# Substitutions in a minibinder against the endodeoxyribonuclease RusA

The starting design was a helical minibinder of 72 residues, modelled with its first and third helices against the crossover junction endodeoxyribonuclease RusA of *Dichelobacter nodosus*.

Target sequence: MSVHTFKALLPMPPSVNHYYRRRGSHVYLSDEARIFRRDVVLKTIGKIPNKKRWFDKEQRLAMTVTLYPTNRRSFDIDNRLKALLDVLQEIGVYHNDNQIDDLRVVRGAVVKRELGFCVVEVKPC

Starting binder sequence: NEEELKIEANFMYVDFAAYVIENWKNMSRETAYREFEKLLKEMREKGISEKIIEPVKEEFKELIDELEEGRQ

Co-folded model of the target and the binder:
Amino acid sequence: MSVHTFKALLPMPPSVNHYYRRRGSHVYLSDEARIFRRDVVLKTIGKIPNKKRWFDKEQRLAMTVTLYPTNRRSFDIDNRLKALLDVLQEIGVYHNDNQIDDLRVVRGAVVKRELGFCVVEVKPC
Amino acid sequence: NEEELKIEANFMYVDFAAYVIENWKNMSRETAYREFEKLLKEMREKGISEKIIEPVKEEFKELIDELEEGRQ
Repeated sequence: MSVHTFKALLPMPPSVNHYYRRRGSHVYLSDEARIFRRDVVLKTIGKIPNKKRWFDKEQRLAMTVTLYPTNRRSFDIDNRLKALLDVLQEIGVYHNDNQIDDLRVVRGAVVKRELGFCVVEVKPC
Repeated sequence: NEEELKIEANFMYVDFAAYVIENWKNMSRETAYREFEKLLKEMREKGISEKIIEPVKEEFKELIDELEEGRQ
């Protein structure tokens, strides 16, 4: 395969309900969100070229996210994307998540541990 | 070419890790490591250096330790 596809195994992103905290009129990242972002940065050190983003600013992208939850309870697959999209931009996968024209979220196998995982694939479309 | 091999190693590992996660329910720790050694052999056959492989080994150990802890 060419070097145009990005793949990563990442920690489970927090739900959007736990991503932001509010203090009066100020909105800021929760501790859960800060830990997730730190963990993703650490897992991706050296996997993206130092001085440029993986995908050019003009590149249209397709993204597939496979979520591996920790139990069989009902699990919304659509409320963890904000955290994931933000961190992928931060680590340099793309310039802006508005480059994504095709987004697919898939529920994967249950992983019986404290925290789940996700696998992300980003490619040109 | 070294950067390309590092990228390829990462993709090979991500696909392998997903396989282990999907099958962990019916997979022993010993079987997972046996399969991992096959992955490393494939990486070496493709010319991927031990410098690139060592972090992959560390990442896999962390994954397996976490999965095993959850099994109990």

Along binder helix 1, Ile7 and Phe11 rested on target Trp54, Val14 on target Lys7 and Ala8, and Ile21 on target Tyr68 and Phe117. Binder Asp15 formed a salt bridge with target Lys7. From helix 3, Leu63 also met target Phe117, while Glu59 and Glu66 paired with target Lys47 and Arg113, respectively.

All structures and effects described here were computed rather than measured. Each round placed substitutions in the best binder so far, called the baseline.

## Round 1: isoleucine 7 to threonine

Judged against the starting design, isoleucine 7 to threonine conferred improved predicted binding. Both side chains lay against target Trp54, so the contacts did not explain why the smaller, more polar one fared better. Thr7 was carried forward.

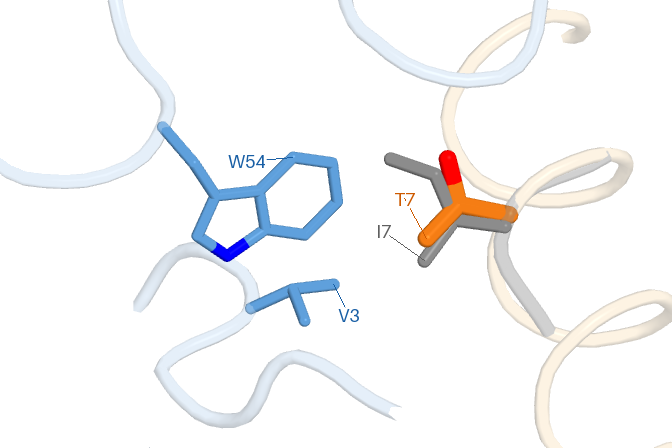
Isoleucine 7 to threonine, with the old side chain in gray, the new one in orange, and target Val3 and Trp54 in blue. Dashes in these pictures mark polar contacts in a single prediction; a bond that most other predictions lack is treated as absent in the text.

## Round 2: alanine 18 to threonine

When alanine 18 to threonine was introduced, predicted binding weakened. Either residue at this helix 1 position only grazed target Tyr68 and Val119. Threonine's lower preference for helices may have been a cost with no new contact to repay it. Ala18 stayed.

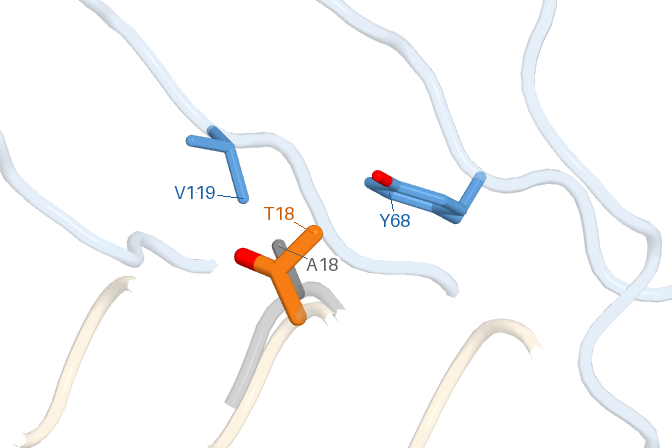
Alanine 18 to threonine, beside target Tyr68 and Val119.

## Round 3: leucine 63 to methionine

With leucine 63 to methionine present, the binder's modelled hold loosened. Leucine had sat against target Phe117, whereas methionine merely brushed that ring and target Leu9. The branched, less flexible leucine probably fitted this surface better, and it was retained.

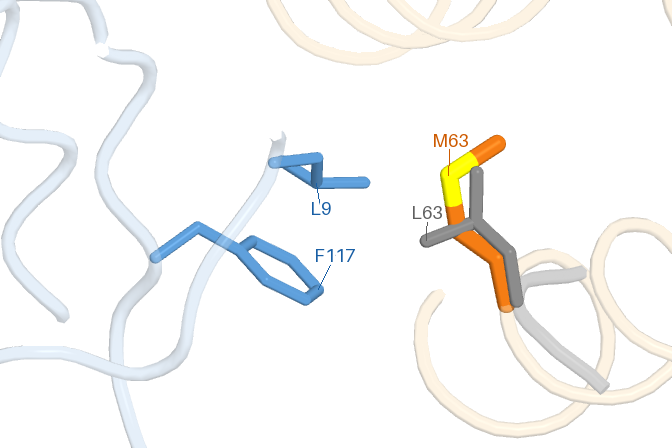
Leucine 63 to methionine, near target Leu9 and Phe117.

## Round 4: threonine 7 to leucine and aspartate 15 to tryptophan

Relative to the baseline, threonine 7 to leucine with aspartate 15 to tryptophan greatly diminished predicted binding. The variant could not be placed reliably on the target, so its contacts were unknown. Tryptophan could not supply Asp15's salt bridge to target Lys7, a plausible cost, but the change beside target Trp54 may also have mattered. Neither was kept.

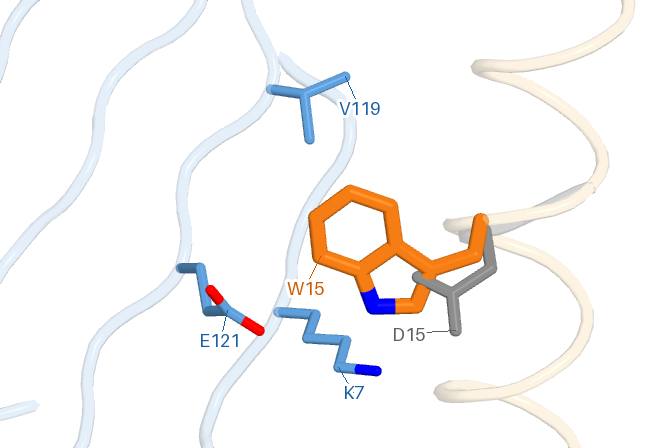
Aspartate 15 to tryptophan, overlaid on the earlier pose with target Lys7, Val119 and Glu121.

## Round 5: asparagine 10 to leucine and alanine 17 to threonine

When asparagine 10 to leucine and alanine 17 to threonine entered helix 1, predicted binding fell sharply. In the baseline, Asn10 had leaned on target Lys47 and Ala17 had skimmed target Leu9. No dependable arrangement emerged for the variant, which was dropped without either substitution being singled out.

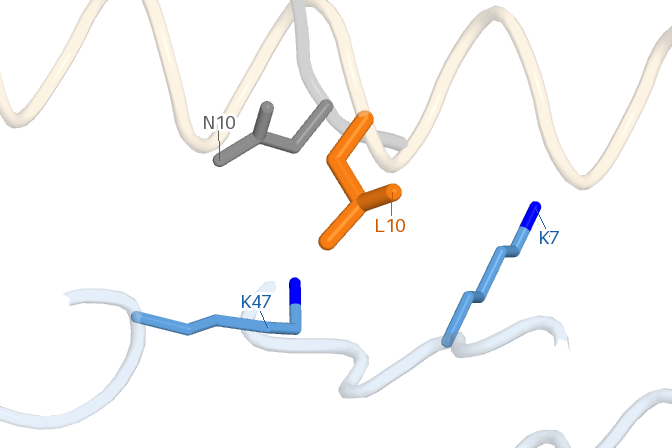
Asparagine 10 to leucine, with target Lys7 and Lys47.

## Round 6: lysine 25 to aspartate and leucine 63 to tyrosine

With lysine 25 to aspartate and leucine 63 to tyrosine in place, the predicted hold slackened. Lys25, in a binder loop, had sat near the similarly charged target Arg72, while Asp25 made no lasting contact. Tyr63 kept the contact with target Phe117 and added target Leu9. These apparently helpful changes left the loss unexplained, and the baseline stood.

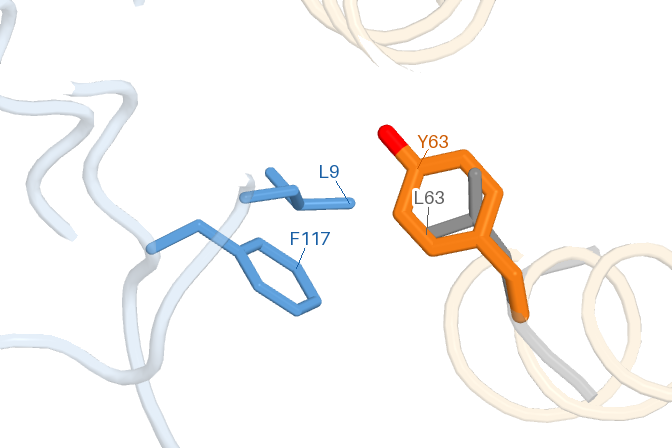
Leucine 63 to tyrosine, beside target Leu9 and Phe117.

## Round 7: glutamate 3 to glutamine and glutamate 66 to tyrosine

Compared with the baseline, glutamate 3 to glutamine with glutamate 66 to tyrosine improved predicted binding. Binder position 3 only traded a glancing contact with target Pro49 for others with Gly46 and Lys47.

Tyr66 gave up the salt bridge to target Arg113 but still lay against that residue, hydrogen bonding to it through the binder backbone. It also reached target Phe117 and hydrogen bonded to the backbone of target Leu115. Elsewhere, binder Glu22 gained a hydrogen bond to the backbone of target Ala109. Tyrosine's combination of ring and hydroxyl plausibly contributed, although it was not tested alone. Both substitutions joined the baseline.

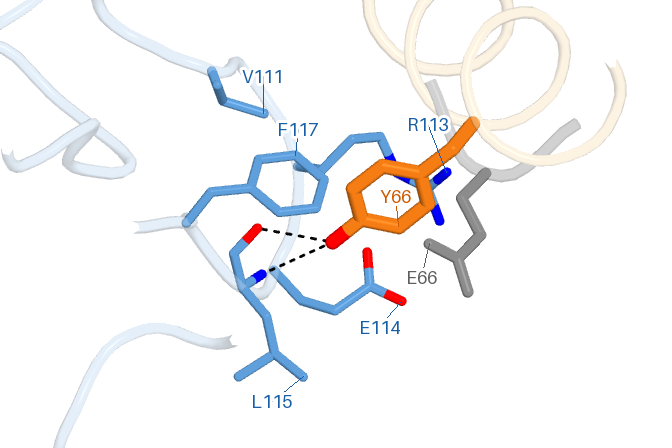
Glutamate 66 to tyrosine, among target Val111, Arg113, Glu114, Leu115 and Phe117.

## Round 8: glutamate 59 to tyrosine and glycine 70 to aspartate

Introducing glutamate 59 to tyrosine and glycine 70 to aspartate into helix 3 severely weakened predicted binding and left the binder's position uncertain. The first removed the charge that paired with target Lys43 in this baseline. The second added a side chain where glycine had just reached target Lys112 and Arg113. Either could have been costly, and both were discarded.

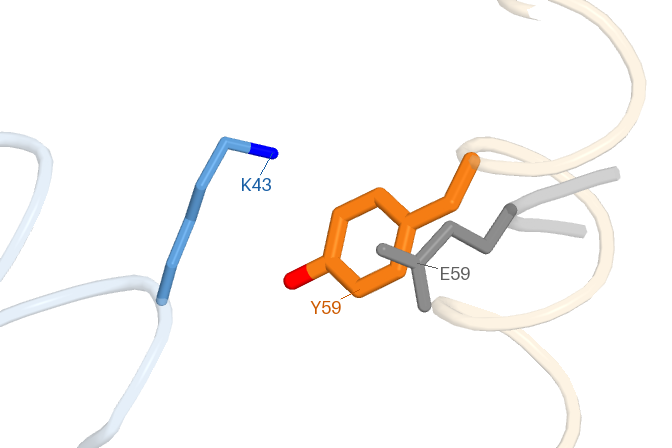
Glutamate 59 to tyrosine, near target Lys43.

## Round 9: leucine 63 to valine and tyrosine 66 to tryptophan

Once leucine 63 to valine and tyrosine 66 to tryptophan were present, the modelled hold loosened greatly, and no trustworthy complex emerged. Both original residues had met target Phe117, so shortening one while enlarging the other may have spoiled a shared fit. The baseline was unchanged.

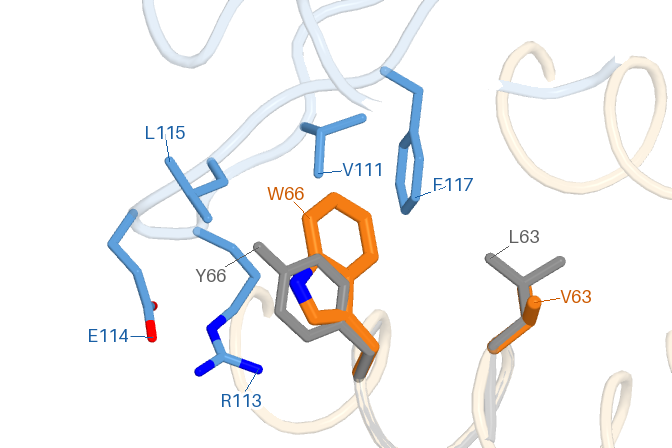
Leucine 63 to valine and tyrosine 66 to tryptophan, overlaid on the earlier pose near target Arg113, Leu115 and Phe117.

## Round 10: glutamate 4 to leucine and alanine 17 to leucine

Judged against the baseline, glutamate 4 to leucine with alanine 17 to leucine conferred much poorer predicted binding. Glu4 had lacked a steady partner, Ala17 had lightly touched target Leu9, and the variant could not be positioned with confidence. Together with round 5, this suggested limited room at position 17, though neither round isolated it. The pair was set aside.

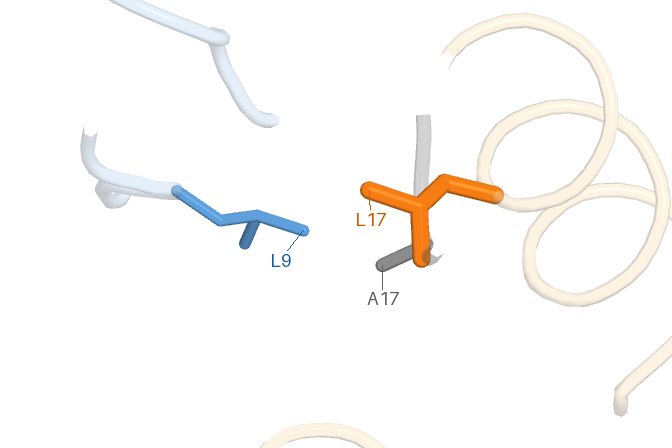
Alanine 17 to leucine, beside target Leu9.

## Round 11: valine 14 to tyrosine and glutamate 59 to tyrosine

When valine 14 to tyrosine and glutamate 59 to tyrosine were introduced, predicted binding dropped steeply, leaving no reliable placement. A large ring may not have fitted where Val14 met target Lys7 and Ala8, and the charge facing target Lys43 was again removed. Neither substitution was retained.

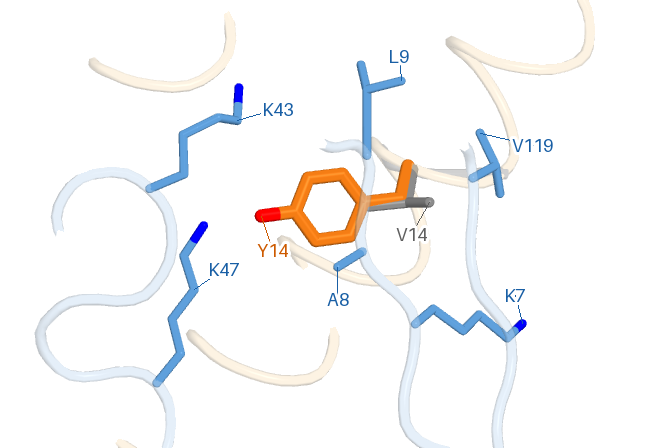
Valine 14 to tyrosine, overlaid on the earlier pose near target Lys7, Ala8 and Leu9.

## Round 12: aspartate 15 to glutamate and leucine 67 to lysine

With aspartate 15 to glutamate and leucine 67 to lysine present, the expected hold was far looser, and the new contacts could not be established. Glutamate lengthened the acid that paired with target Lys7, while lysine put a charge where leucine had grazed the nonpolar target Val111. Either might have been responsible, and both were dropped.

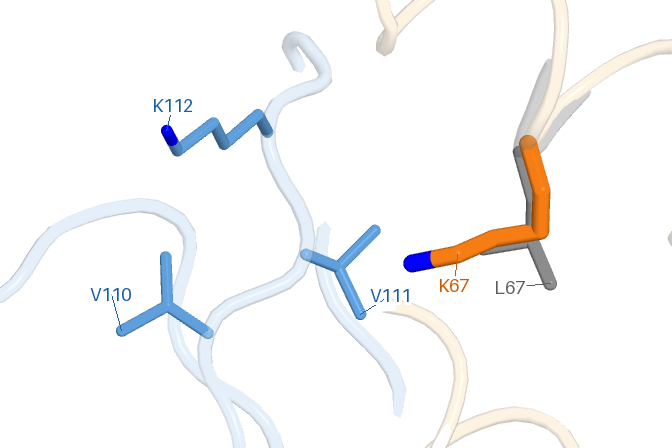
Leucine 67 to lysine, overlaid on the earlier pose with target Val110, Val111 and Lys112.

## Round 13: glutamate 22 to phenylalanine and tyrosine 66 to glutamine

Against the baseline, glutamate 22 to phenylalanine with tyrosine 66 to glutamine greatly reduced predicted binding and gave no convincing bound structure. Losing Glu22's hydrogen bond to target Ala109, or Tyr66's ring against target Arg113 and Phe117, may have contributed. The baseline stood.

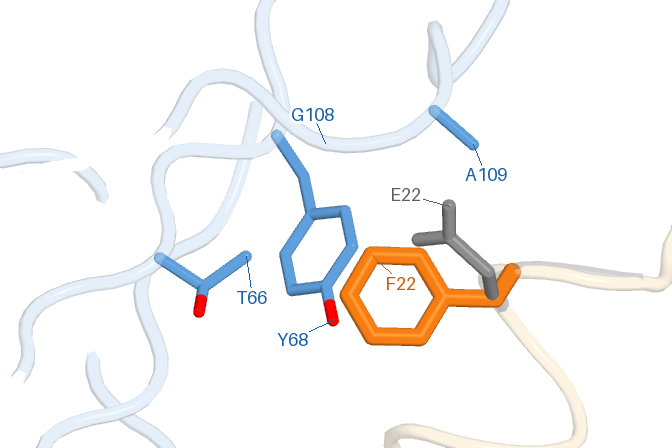
Glutamate 22 to phenylalanine, overlaid on the earlier pose with target Thr66, Tyr68, Gly108 and Ala109.

## Round 14: phenylalanine 11 to asparagine and glutamate 22 to aspartate

When phenylalanine 11 to asparagine and glutamate 22 to aspartate were introduced, predicted binding improved greatly. Phe11 had covered target Thr5, Phe6, Lys7 and Trp54. Asn11 instead lay against target Met1 and Lys7 and hydrogen bonded to the backbone of Ser2 and Thr5, as a small amide can where the main chain is exposed. Asp22 kept the bond to target Ala109 and both touched and hydrogen bonded to target Tyr68.

Elsewhere, binder Thr7 settled onto target Val3, and binder Leu67 onto target Val111. Binder Asn10 lost its packing against target Lys47 but gained a hydrogen bond to the backbone of target Lys7. The two smaller residues may have let the binder seat better, though their contributions could not be separated. Both were carried forward.

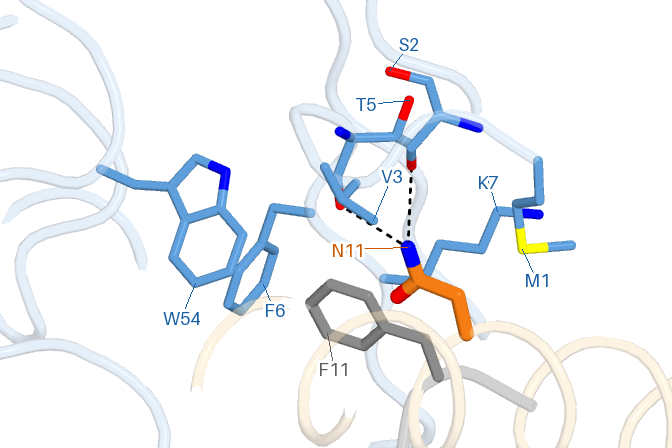
Phenylalanine 11 to asparagine, among target Met1, Ser2, Val3, Thr5, Phe6, Lys7 and Trp54.

## Round 15: leucine 67 to phenylalanine

With leucine 67 to phenylalanine in place, the computed hold loosened. The ring kept the contact with target Val111 and added Phe117, but binder Glu69 no longer rested on target Arg113, and binder Lys25 moved away from target Arg72. The extra bulk may have shifted the binder. Leu67 stayed.

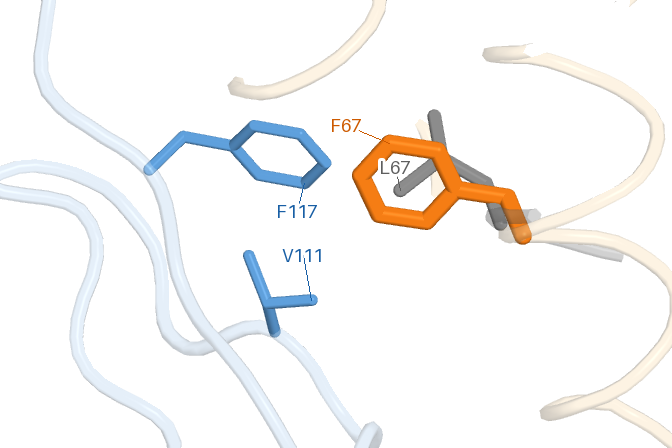
Leucine 67 to phenylalanine, beside target Val111 and Phe117.

## Round 16: isoleucine 21 to alanine

Judged against the baseline, isoleucine 21 to alanine conferred diminished predicted binding. Alanine still met target Tyr68 and Phe117. However, binder Tyr66 exchanged its hydrogen bonds with target Arg113 and Leu115 for one to the Gly116 backbone and a contact with Val111. Isoleucine's bulk may therefore have supported the neighbouring helix's fit, and it was retained.

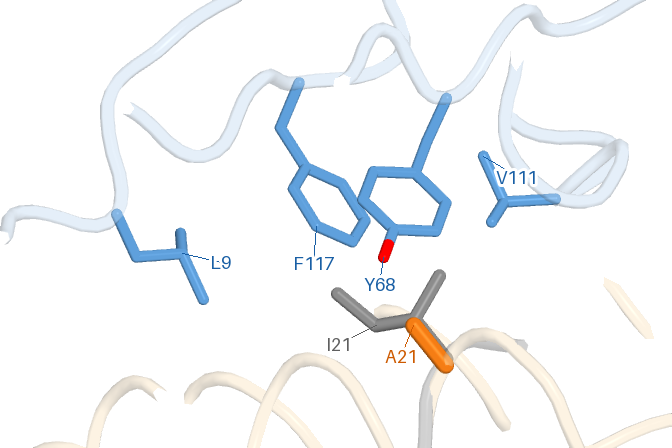
Isoleucine 21 to alanine, with target Leu9, Tyr68, Val111 and Phe117.

## Round 17: glutamate 4 to asparagine and methionine 12 to glutamine

When glutamate 4 to asparagine and methionine 12 to glutamine were introduced, predicted binding was left essentially unchanged. Their faint contacts with target Val3 and Met1, respectively, became fuller without evident benefit. Neither was adopted.

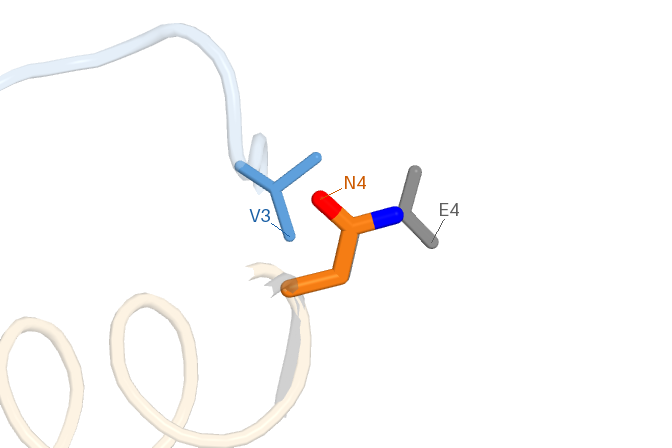
Glutamate 4 to asparagine, near target Val3.

## The final design and what the target asks of a binder

The best design came from round 14 and was predicted to bind far better than the start. Its new residues were Gln3, Thr7, Asn11, Asp22 and Tyr66.

Final binder sequence: NEQELKTEANNMYVDFAAYVIDNWKNMSRETAYREFEKLLKEMREKGISEKIIEPVKEEFKELIDYLEEGRQ

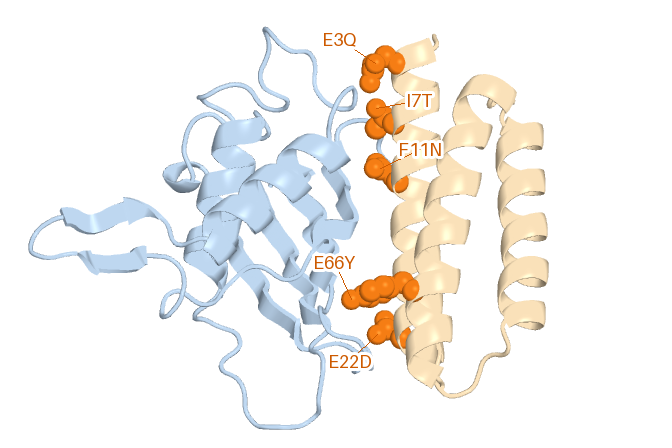
The final complex, with the target pale blue, the binder pale orange, and side chains that differ from the start as orange spheres.

The predictions favored branched nonpolar residues, binder Ile21, Leu63 and Leu67, over the patch formed by target Tyr68, Val111 and Phe117. Around them, they favored side chains able to hydrogen bond to the target's backbone: Asn11, Asp22 and Tyr66, although each arrived with another substitution. Threonine was preferred to isoleucine at binder position 7. The best model also retained Asn10, a compact Val14, and acids at positions 15 and 59 facing target lysines.

The predictions argued against threonine at position 18, alanine at 21, methionine at 63 and phenylalanine at 67. Paired substitutions suggested, less certainly, avoiding larger residues at 14, 15 and 17 and tyrosine at 59. Added contact alone did not reliably improve predicted binding.